# Editing a nanobody against a Stentor enkurin domain-containing protein

The surface this nanobody covers is mostly helical, with leucines set among acidic and basic side chains and a little loop alongside. It belongs to an enkurin domain-containing protein from Stentor coeruleus, and the sequence shown may be just one domain. Every structure and binding outcome here is computed from models of the complex, and none is measured.

Target: MNSRNREVKTFSNIPATRSSINRLETEVKKLRKELDSLIALKIYKPDEVRNTDAHAIEELRHLIETKESTILQLKLML

Starting nanobody: QVQLQESGGGLVQAGGSLRLSCTYSGQTDDILLMGWFRQAPGKERETVATIYPLIGSAQYADAVKGRFTISRDNAKDTVYLEMNSLKPEDTAVYYCASRNRSDGGGEFVNWGQGTQVTVSS

Predicted structure:
């Protein structure tokens, strides 16, 4: 028994779902580039790391994780 | 290279409000951190507020907490400083600046020309 009739309920949403996935993947790519830059600063120039940079690293990790989870969830709807 | 332009400065009475704008252009995907700084005559430049534009995380100097708000409009490539409850000691030239990942990310290397804020009592 299929208790989830998603193809019928989301038929008009398939193009919007693909668009949302593309947008989120672009956002994740930018966030990962920023995260990599802060991590490189921490490794190669530790004297220039601010306390706010360490906090930003943690916020970036969380935000990326959340967006990647949303991407996976959306891909399951295709 | 990133280019920065401030606007919105002026003369205001104590207790008043202003909004400063910093529009950035060029290699804007290179920006890691944006900030507002100020310098009064005869004093050293000091940090007012900073923002990591992709995550929206903001930090403030103690002297402005609760009165100033930094924000970014990514669609307009603009960072704002909303200044409320202004005091005469807020009088300074206000500068917008950025830390860019291509320059190592450790120092603010791109600076605007500055905008004057004068708070009269």
């Amino acid at each position: 028994m299929n208790s989830r009739n998603r193809e019928v309920k989301t038929f008009s949403n398939i193009p919007a779902t693909r668009s949302s996935i593309n947008r989120l993947e672009t956002e994740v790519k930018k966030l990962r580039k920023e995260l990599d830059s802060l991590i490189a600063l921490k490794i190669y120039k530790p004297d220039e790391v601010r306390n706010t940079d360490a906090h930003a690293i943690e916020e970036l990790r969380h935000l990326i994780e959340t967006k990647e989870s949303t991407i996976l969830q959306l891909k399951l709807m295709l | 290279q990133v280019q920065l332009q401030e606007s919105g400065g002026g003369l205001v009475q104590a207790g008043g409000s202003l909004r400063l704008s910093c529009t950035y252009s060029g290699q804007t995907d290179d920006i890691l951190l944006m900030g507002w700084f100020r310098q009064a005559p005869g004093k050293e430049r000091e940090t007012v507020a900073t923002i990591y534009p992709l995550i929206g995380s903001a930090q403030y100097a103690d002297a402005v907490k609760g009165r100033f708000t930094i924000s970014r409009d990514n669609a307009k490539d603009t960072v704002y400083l909303e200044m409320n409850s202004l005091k005469p000691e807020d009088t300074a030239v206000y500068y917008c600046a950025s830390r860019n990942r291509s320059d190592g990310g450790g120092e603010f290397v791109n600076w605007g020309q500055g905008t004057q804020v004068t708070v009269s009592s």

Numbering runs sequentially along each chain, without an antibody numbering scheme. At the start, the binder's CDR1 rests L32 against target E34 and L38. CDR2 supplies Y52, L54, I55 and Q59, while CDR3 brings the charged R99, R101 and E107. Each trial edits the best design so far, called the parent, and is compared with it.

## Trial 1: G to R at position 105

Against the target, G to R at position 105 makes for a worse predicted binder. This CDR3 glycine only grazes target L41, and the arginine variant has no dependable modelled placement. The loop may need glycine's small size or flexibility here. The edit is dropped.

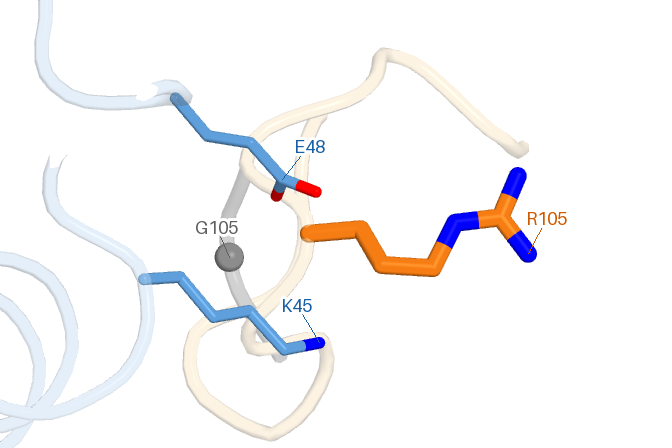
G to R at position 105, laid onto the parent's pose near target K45 and E48, with the old side chain gray, the new one orange and target residues blue. Here and below, any dashes link polar atoms that lie close in one sampled model; the text counts only contacts that most of the models share.

## Trial 2: E to R at position 107

The predicted outcome of E to R at position 107 is a gain in binding. The CDR3 glutamate sits close to target E48, negative against negative, whereas arginine forms a salt bridge with it. Exchanging repulsion for attraction is the likely reason, and this variant becomes the parent.

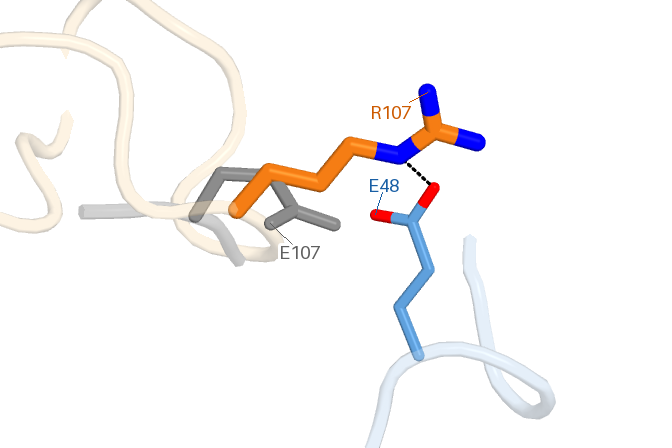
E to R at position 107, with target E48.

## Trial 3: Y to F at position 52 and G to H at position 106

With Y to F at position 52 and G to H at position 106, predicted engagement with the target fades sharply. The binder's Y52 hydrogen-bonds to target T52 and D53 and leans on A56, while its G106 skims target L41 and E48. The variant cannot be placed reliably. Losing the tyrosine hydroxyl or crowding CDR3 could be responsible, and neither edit is kept.

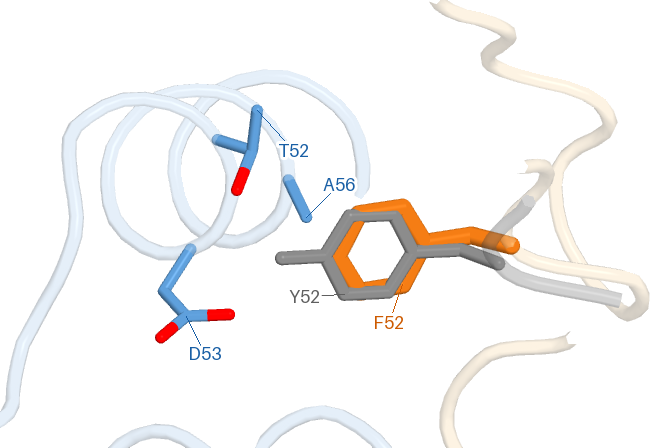
Y to F at position 52, with target T52, D53 and A56.

## Trial 4: Y to R at position 52 and I to L at position 55

Taken together, Y to R at position 52 and I to L at position 55 appear to favor binding in the model. Arginine replaces the tyrosine's hydrogen bonding to target D53 with a salt bridge, bonds to the backbone of target T52 and still meets A56. Leucine covers target A56, E59 and L60, just as isoleucine does. Elsewhere, binder Q59 eases away from target T52, and binder F108 from target R50.

The new charge pair is an attractive explanation, but the two CDR2 edits are not tested apart. Both pass into the new parent.

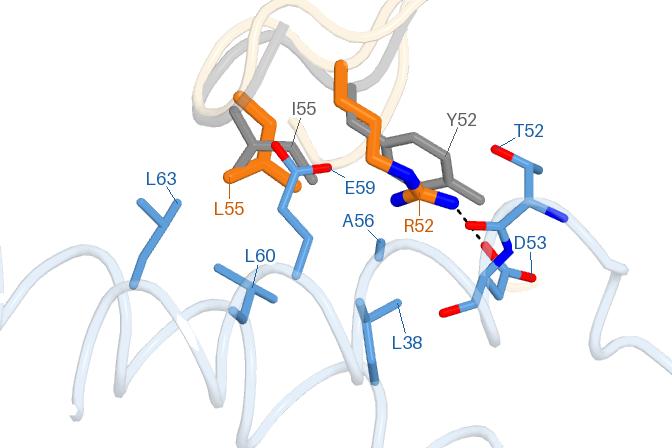
Y to R at position 52 and I to L at position 55, with target L38, T52, D53, A56, E59, L60 and L63.

## Trial 5: F to Y at position 108

The variant with F to Y at position 108 behaves in the model much like the parent. Neither ring holds a lasting target contact from this CDR3 position, so the added hydroxyl seems to have no partner. The parent stays.

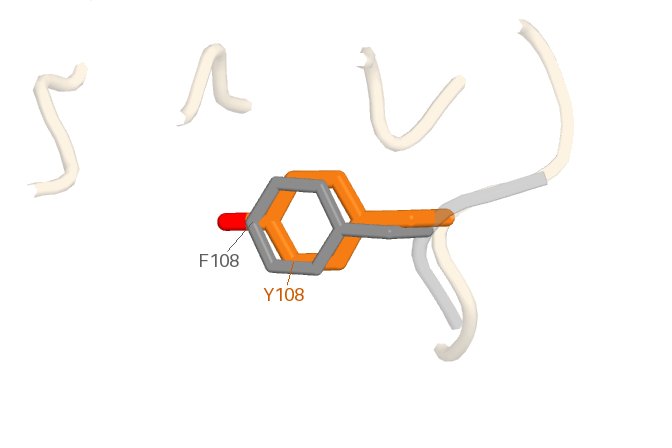
F to Y at position 108, with no target residue near enough to draw.

## Trial 6: Q to N at position 59

The binder is modified by Q to N at position 59, and its predicted affinity holds steady. The CDR2 glutamine only brushes target T52, while the shorter asparagine settles against it. That extra contact brings no evident benefit, and glutamine is retained.

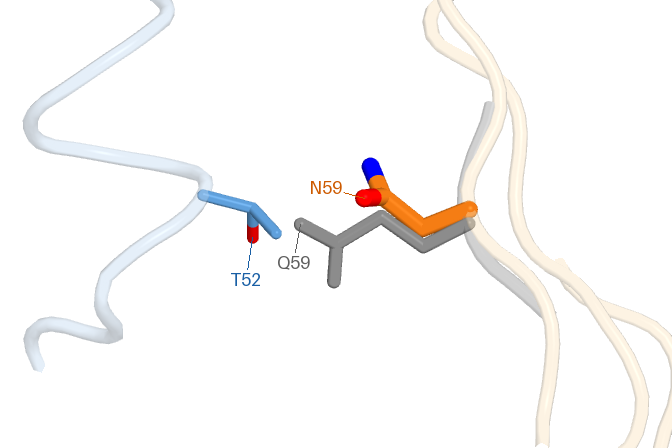
Q to N at position 59, with target T52.

## Trial 7: R to S at position 52 and D to G at position 103

Against the target, R to S at position 52 with D to G at position 103 makes for a far worse predicted binder. No trustworthy pose emerges. Serine lacks the charge and reach behind arginine's salt bridge to target D53, and glycine removes a CDR3 aspartate lying at the edge of target K45. Either change could matter, and both are discarded.

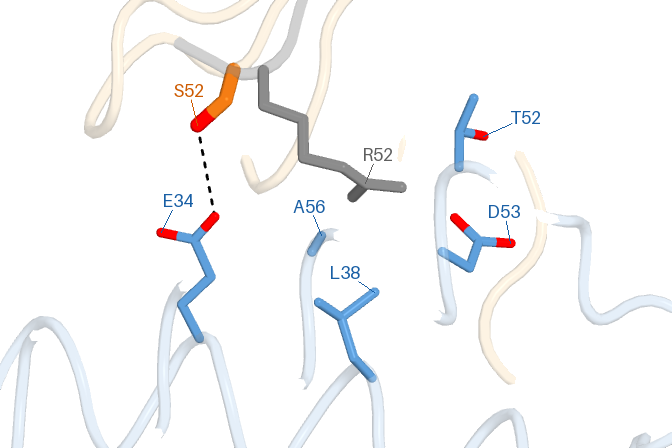
R to S at position 52, with target E34, L38, T52, D53 and A56.

## Trial 8: L to V at position 33

The computed outcome of L to V at position 33 is a gain in binding. Neither side chain at this CDR1 position stays in contact with the target, so the differences lie elsewhere. Binder Q59 now rests on target T52, binder R99 lies against target R50, and the backbone of binder G106 hydrogen-bonds to that same R50.

The smaller valine may let the neighboring loops seat differently, although that is an inference. It is carried forward into the new parent.

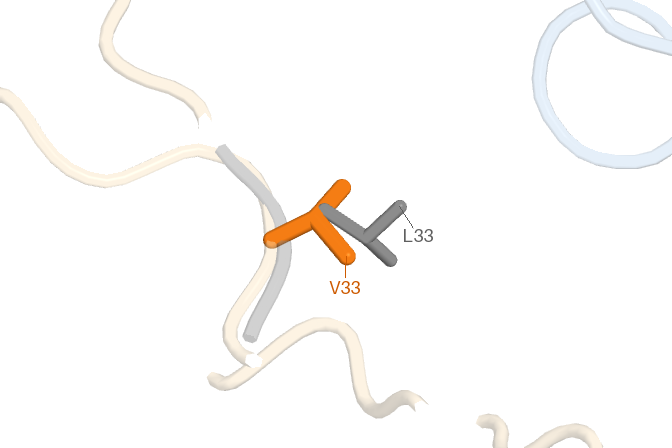
L to V at position 33, with no target residue within drawing range.

## Trial 9: L to V at position 54 and V to D at position 109

With L to V at position 54 and V to D at position 109, predicted engagement remains steady. The CDR2 leucine spans target K30, L31 and E34, but valine reaches only E34. Position 109, in CDR3, has no regular target partner either way. Binder R52 adds contacts with target T52 and D53, while binder R101 loses its backbone bond to target K33 along with their like-charge proximity. These shifts may offset one another, and the parent is unchanged.

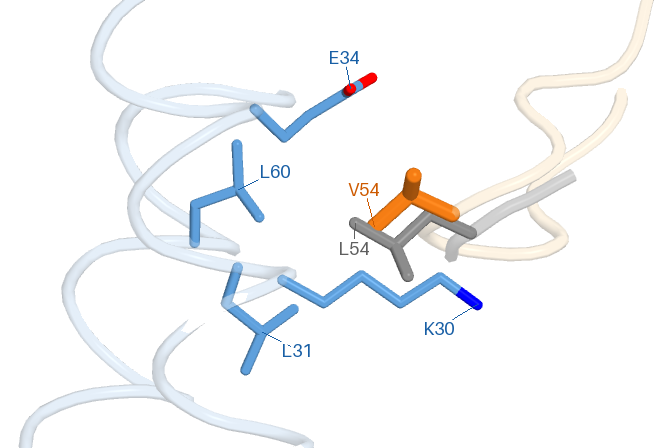
L to V at position 54, with target K30, L31, E34 and L60.

## Trial 10: F to Y at position 108

Taken on its own in the current parent, F to Y at position 108 appears binding-neutral in the model. Both rings now just skim target R50, apparently too lightly for the hydroxyl to matter. Phenylalanine remains.

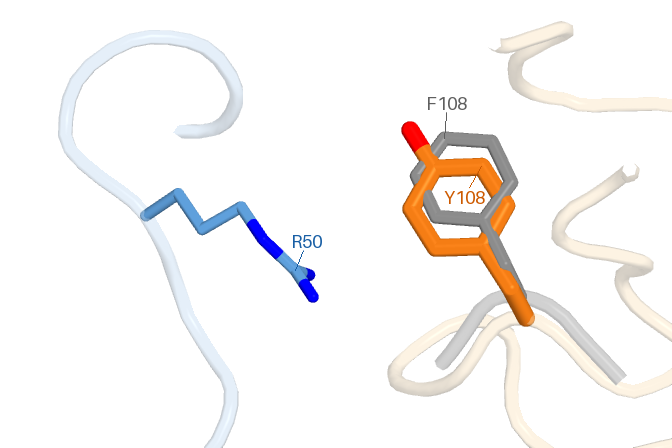
F to Y at position 108, with target R50.

## Trial 11: L to A at position 55 and R to E at position 99

The variant with L to A at position 55 and R to E at position 99 behaves in the model as a severely compromised binder, with no credible pose. Alanine removes most of the side chain covering target A56, E59 and L60. Glutamate might suit the nearby target R50, but it turns the arginine's salt bridge with target D53 into a potential repulsion. The blame cannot be divided, and the pair is dropped.

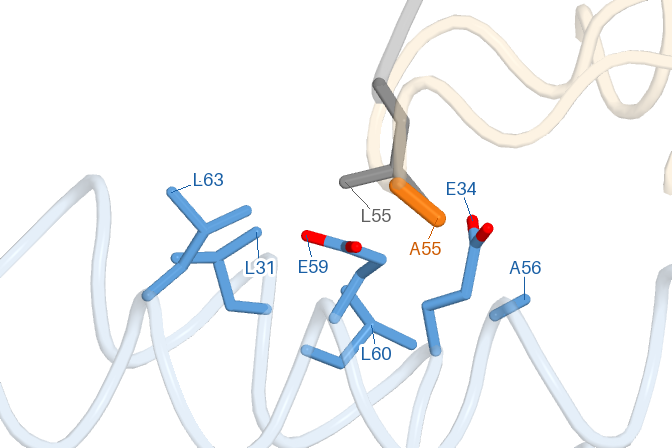
L to A at position 55, with target L31, E34, A56, E59, L60 and L63.

## Trial 12: L to V at position 54

The binder is modified by L to V at position 54 alone, and its predicted affinity holds steady. Valine again gives up target K30 and L31 while keeping E34. Binder L32 shifts from target S37 to L38, and binder R101 again loosens from target K33. Leucine stays, though its longer reach seems dispensable.

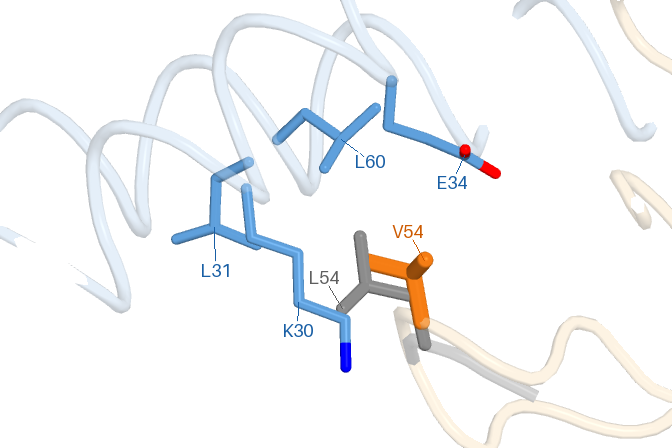
L to V at position 54, beside target K30, L31, E34 and L60.

## Trial 13: D to Y at position 29 and G to Y at position 104

Against the target, D to Y at position 29 with G to Y at position 104 makes for a worse predicted binder. Position 29, in CDR1, has no settled target contact before or after. In CDR3, the glycine grazes target L41 and K45, while tyrosine lies against A40, Y44 and K45. Binder R52 also gains a salt bridge to target E34, but binder L32 leaves target S37 and binder R101 leaves target K33.

New contacts evidently need not add up to a better design. Neither edit is isolated, and neither is kept.

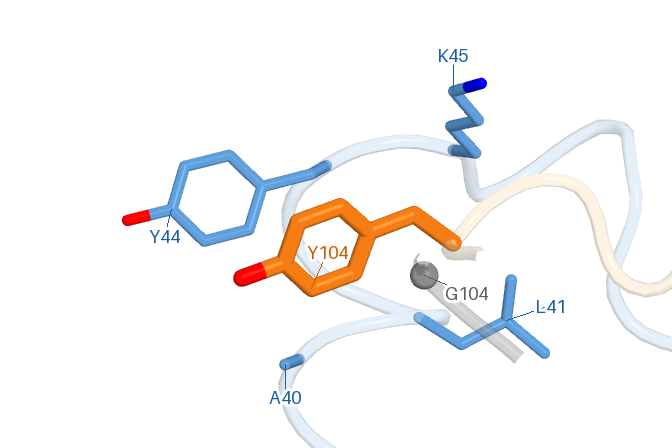
G to Y at position 104, with target A40, L41, Y44 and K45.

## Trial 14: D to N at position 103

The predicted outcome of D to N at position 103 is a loss of binding. The aspartate's backbone hydrogen-bonds to target K45, whereas asparagine keeps no consistent contact. Other contacts rearrange, with binder G106 gaining a backbone bond to target E48 and binder R99 slipping off target R50. Since the lost K45 bond comes from the backbone, the negative charge may act indirectly, holding the loop near that lysine. Aspartate stays.

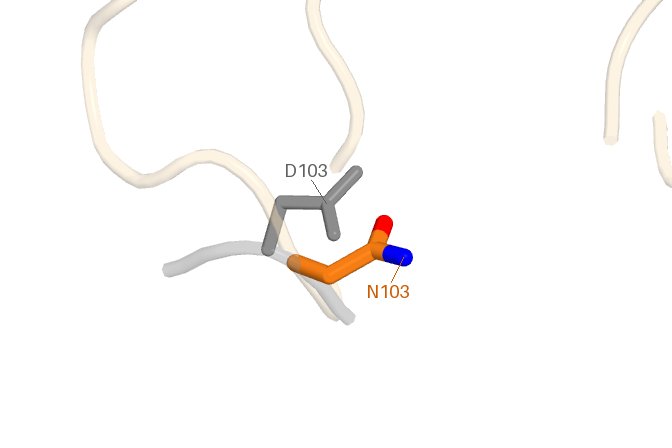
D to N at position 103, with no target residue close enough to show.

## Trial 15: L to F at position 55

With L to F at position 55, predicted engagement with the target fades. The ring keeps target E59 and L60 but trades A56 for L63. Binder S57 gains a hydrogen bond to target E59, while binder R101 loses its bonds to target S37 and the K33 backbone. The bulkier side chain may shift the binder's seating, and leucine is retained.

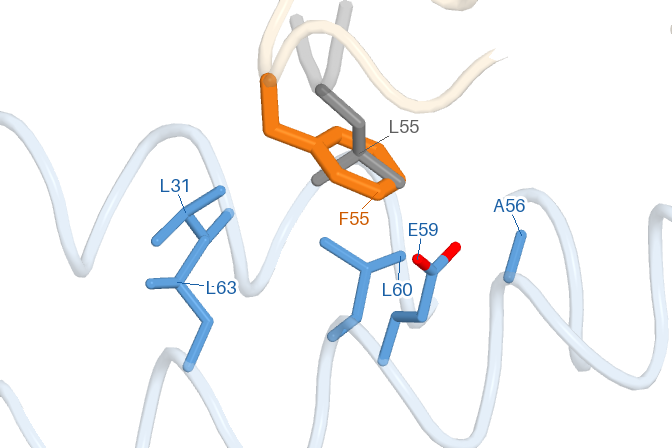
L to F at position 55, with target L31, A56, E59, L60 and L63.

## Trial 16: L to V at position 54 and A to T at position 58

Taken together, L to V at position 54 and A to T at position 58 appear binding-neutral in the model. Valine once more touches only target E34, and position 58, also in CDR2, has no stable target contact as either residue. The result matches valine alone, so threonine seems to add little. The parent stands.

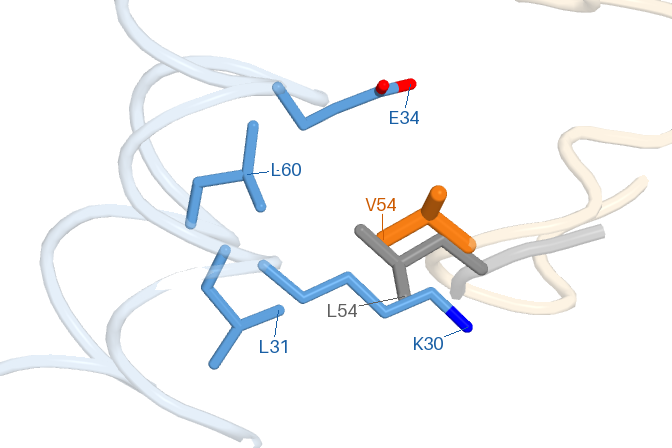
L to V at position 54, near target K30, L31, E34 and L60.

## Trial 17: Q to L at position 59 and G to Q at position 105

The variant with Q to L at position 59 and G to Q at position 105 behaves in the model as a badly compromised binder. Leucine preserves the contact with target T52, while position 105 goes from grazing target L41 to grazing K45 and E48. Binder G104 gains a backbone bond to target K45, but binder R107 comes off target E48 and binder L32 off target S37.

These modest shifts do not fully explain so large a loss. Trial 1 casts suspicion on replacing the glycine, without clearing the leucine. Both edits are dropped.

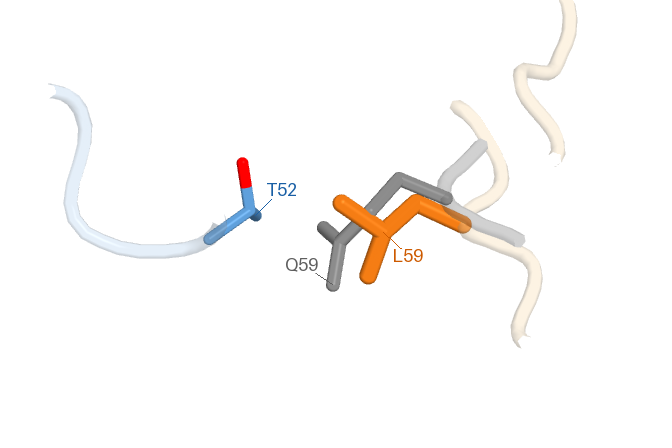
Q to L at position 59, with target T52.

## Trial 18: L to Y at position 32 and R to Q at position 101

The binder is modified by L to Y at position 32 and R to Q at position 101, and its predicted affinity falls steeply. Tyrosine keeps the leucine's contact with target E34 but trades S37 for L38. Glutamine retains the arginine's hydrogen bond to target S37, yet loses its salt bridge to E34 and its contacts with K33. Binder R52 picks up a salt bridge to target E34, and binder R107 leaves target E48.

Losing the arginine's network is a plausible cause, though the tyrosine may contribute. Neither edit is kept.

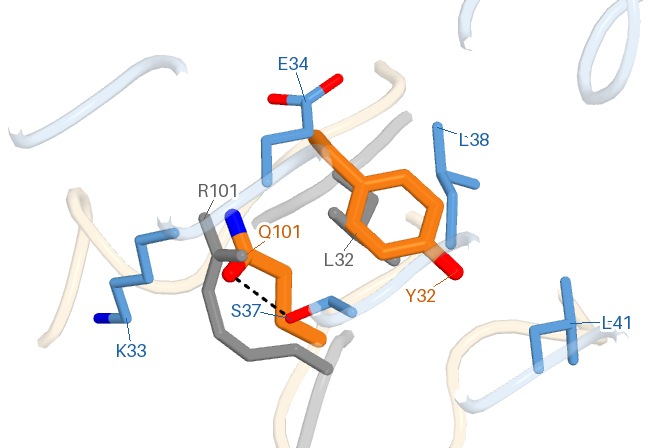
R to Q at position 101 and L to Y at position 32, with target K33, E34, S37, L38 and L41.

## What this target wants from a binder

The best design is the parent established in trial 8, carrying L to V at position 33, Y to R at position 52, I to L at position 55 and E to R at position 107. It is predicted to bind far better than the start, and its interface is modelled with confidence.

Final nanobody: QVQLQESGGGLVQAGGSLRLSCTYSGQTDDILVMGWFRQAPGKERETVATIRPLLGSAQYADAVKGRFTISRDNAKDTVYLEMNSLKPEDTAVYYCASRNRSDGGGRFVNWGQGTQVTVSS

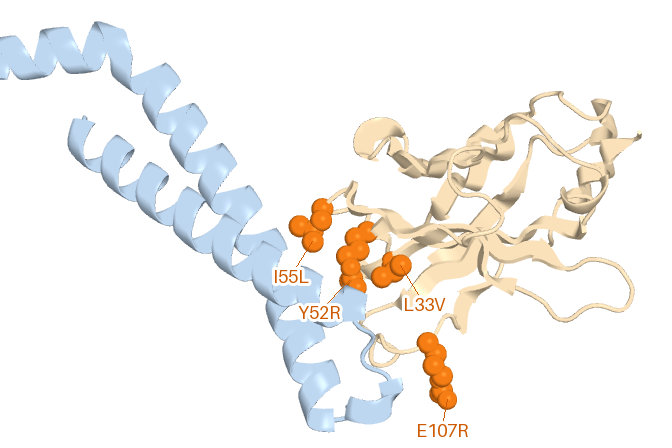
The final complex, with the target pale blue, the binder pale orange and side chains that differ from the start as orange spheres.

The predictions favor positive charge facing the target's acidic residues. Binder R52 and R99 form salt bridges with target D53, and binder R101 pairs with target E34 while hydrogen-bonding to S37 and the K33 backbone. Binder R107 lies against target E48, although their earlier salt bridge is not seen in the final model. Of these arginines, only R107 is supported by a single-edit trial.

They also favor medium-sized aliphatic side chains against the helices: binder L55 over target A56, E59 and L60, binder L32 beside target E34 and S37, and leucine or valine at binder position 54. Valine is preferred to leucine at binder position 33, away from direct contact, while either amide serves at position 59 and either tested ring at 108.

In CDR3, the models favor keeping D103 and the glycines at 104 to 106, a stretch whose backbone bonds to target K45 and R50, though the evidence at 104 and 106 comes only from paired edits. What they disfavor is glutamate at binder position 107, phenylalanine at 55, asparagine at 103 and a long side chain at 105.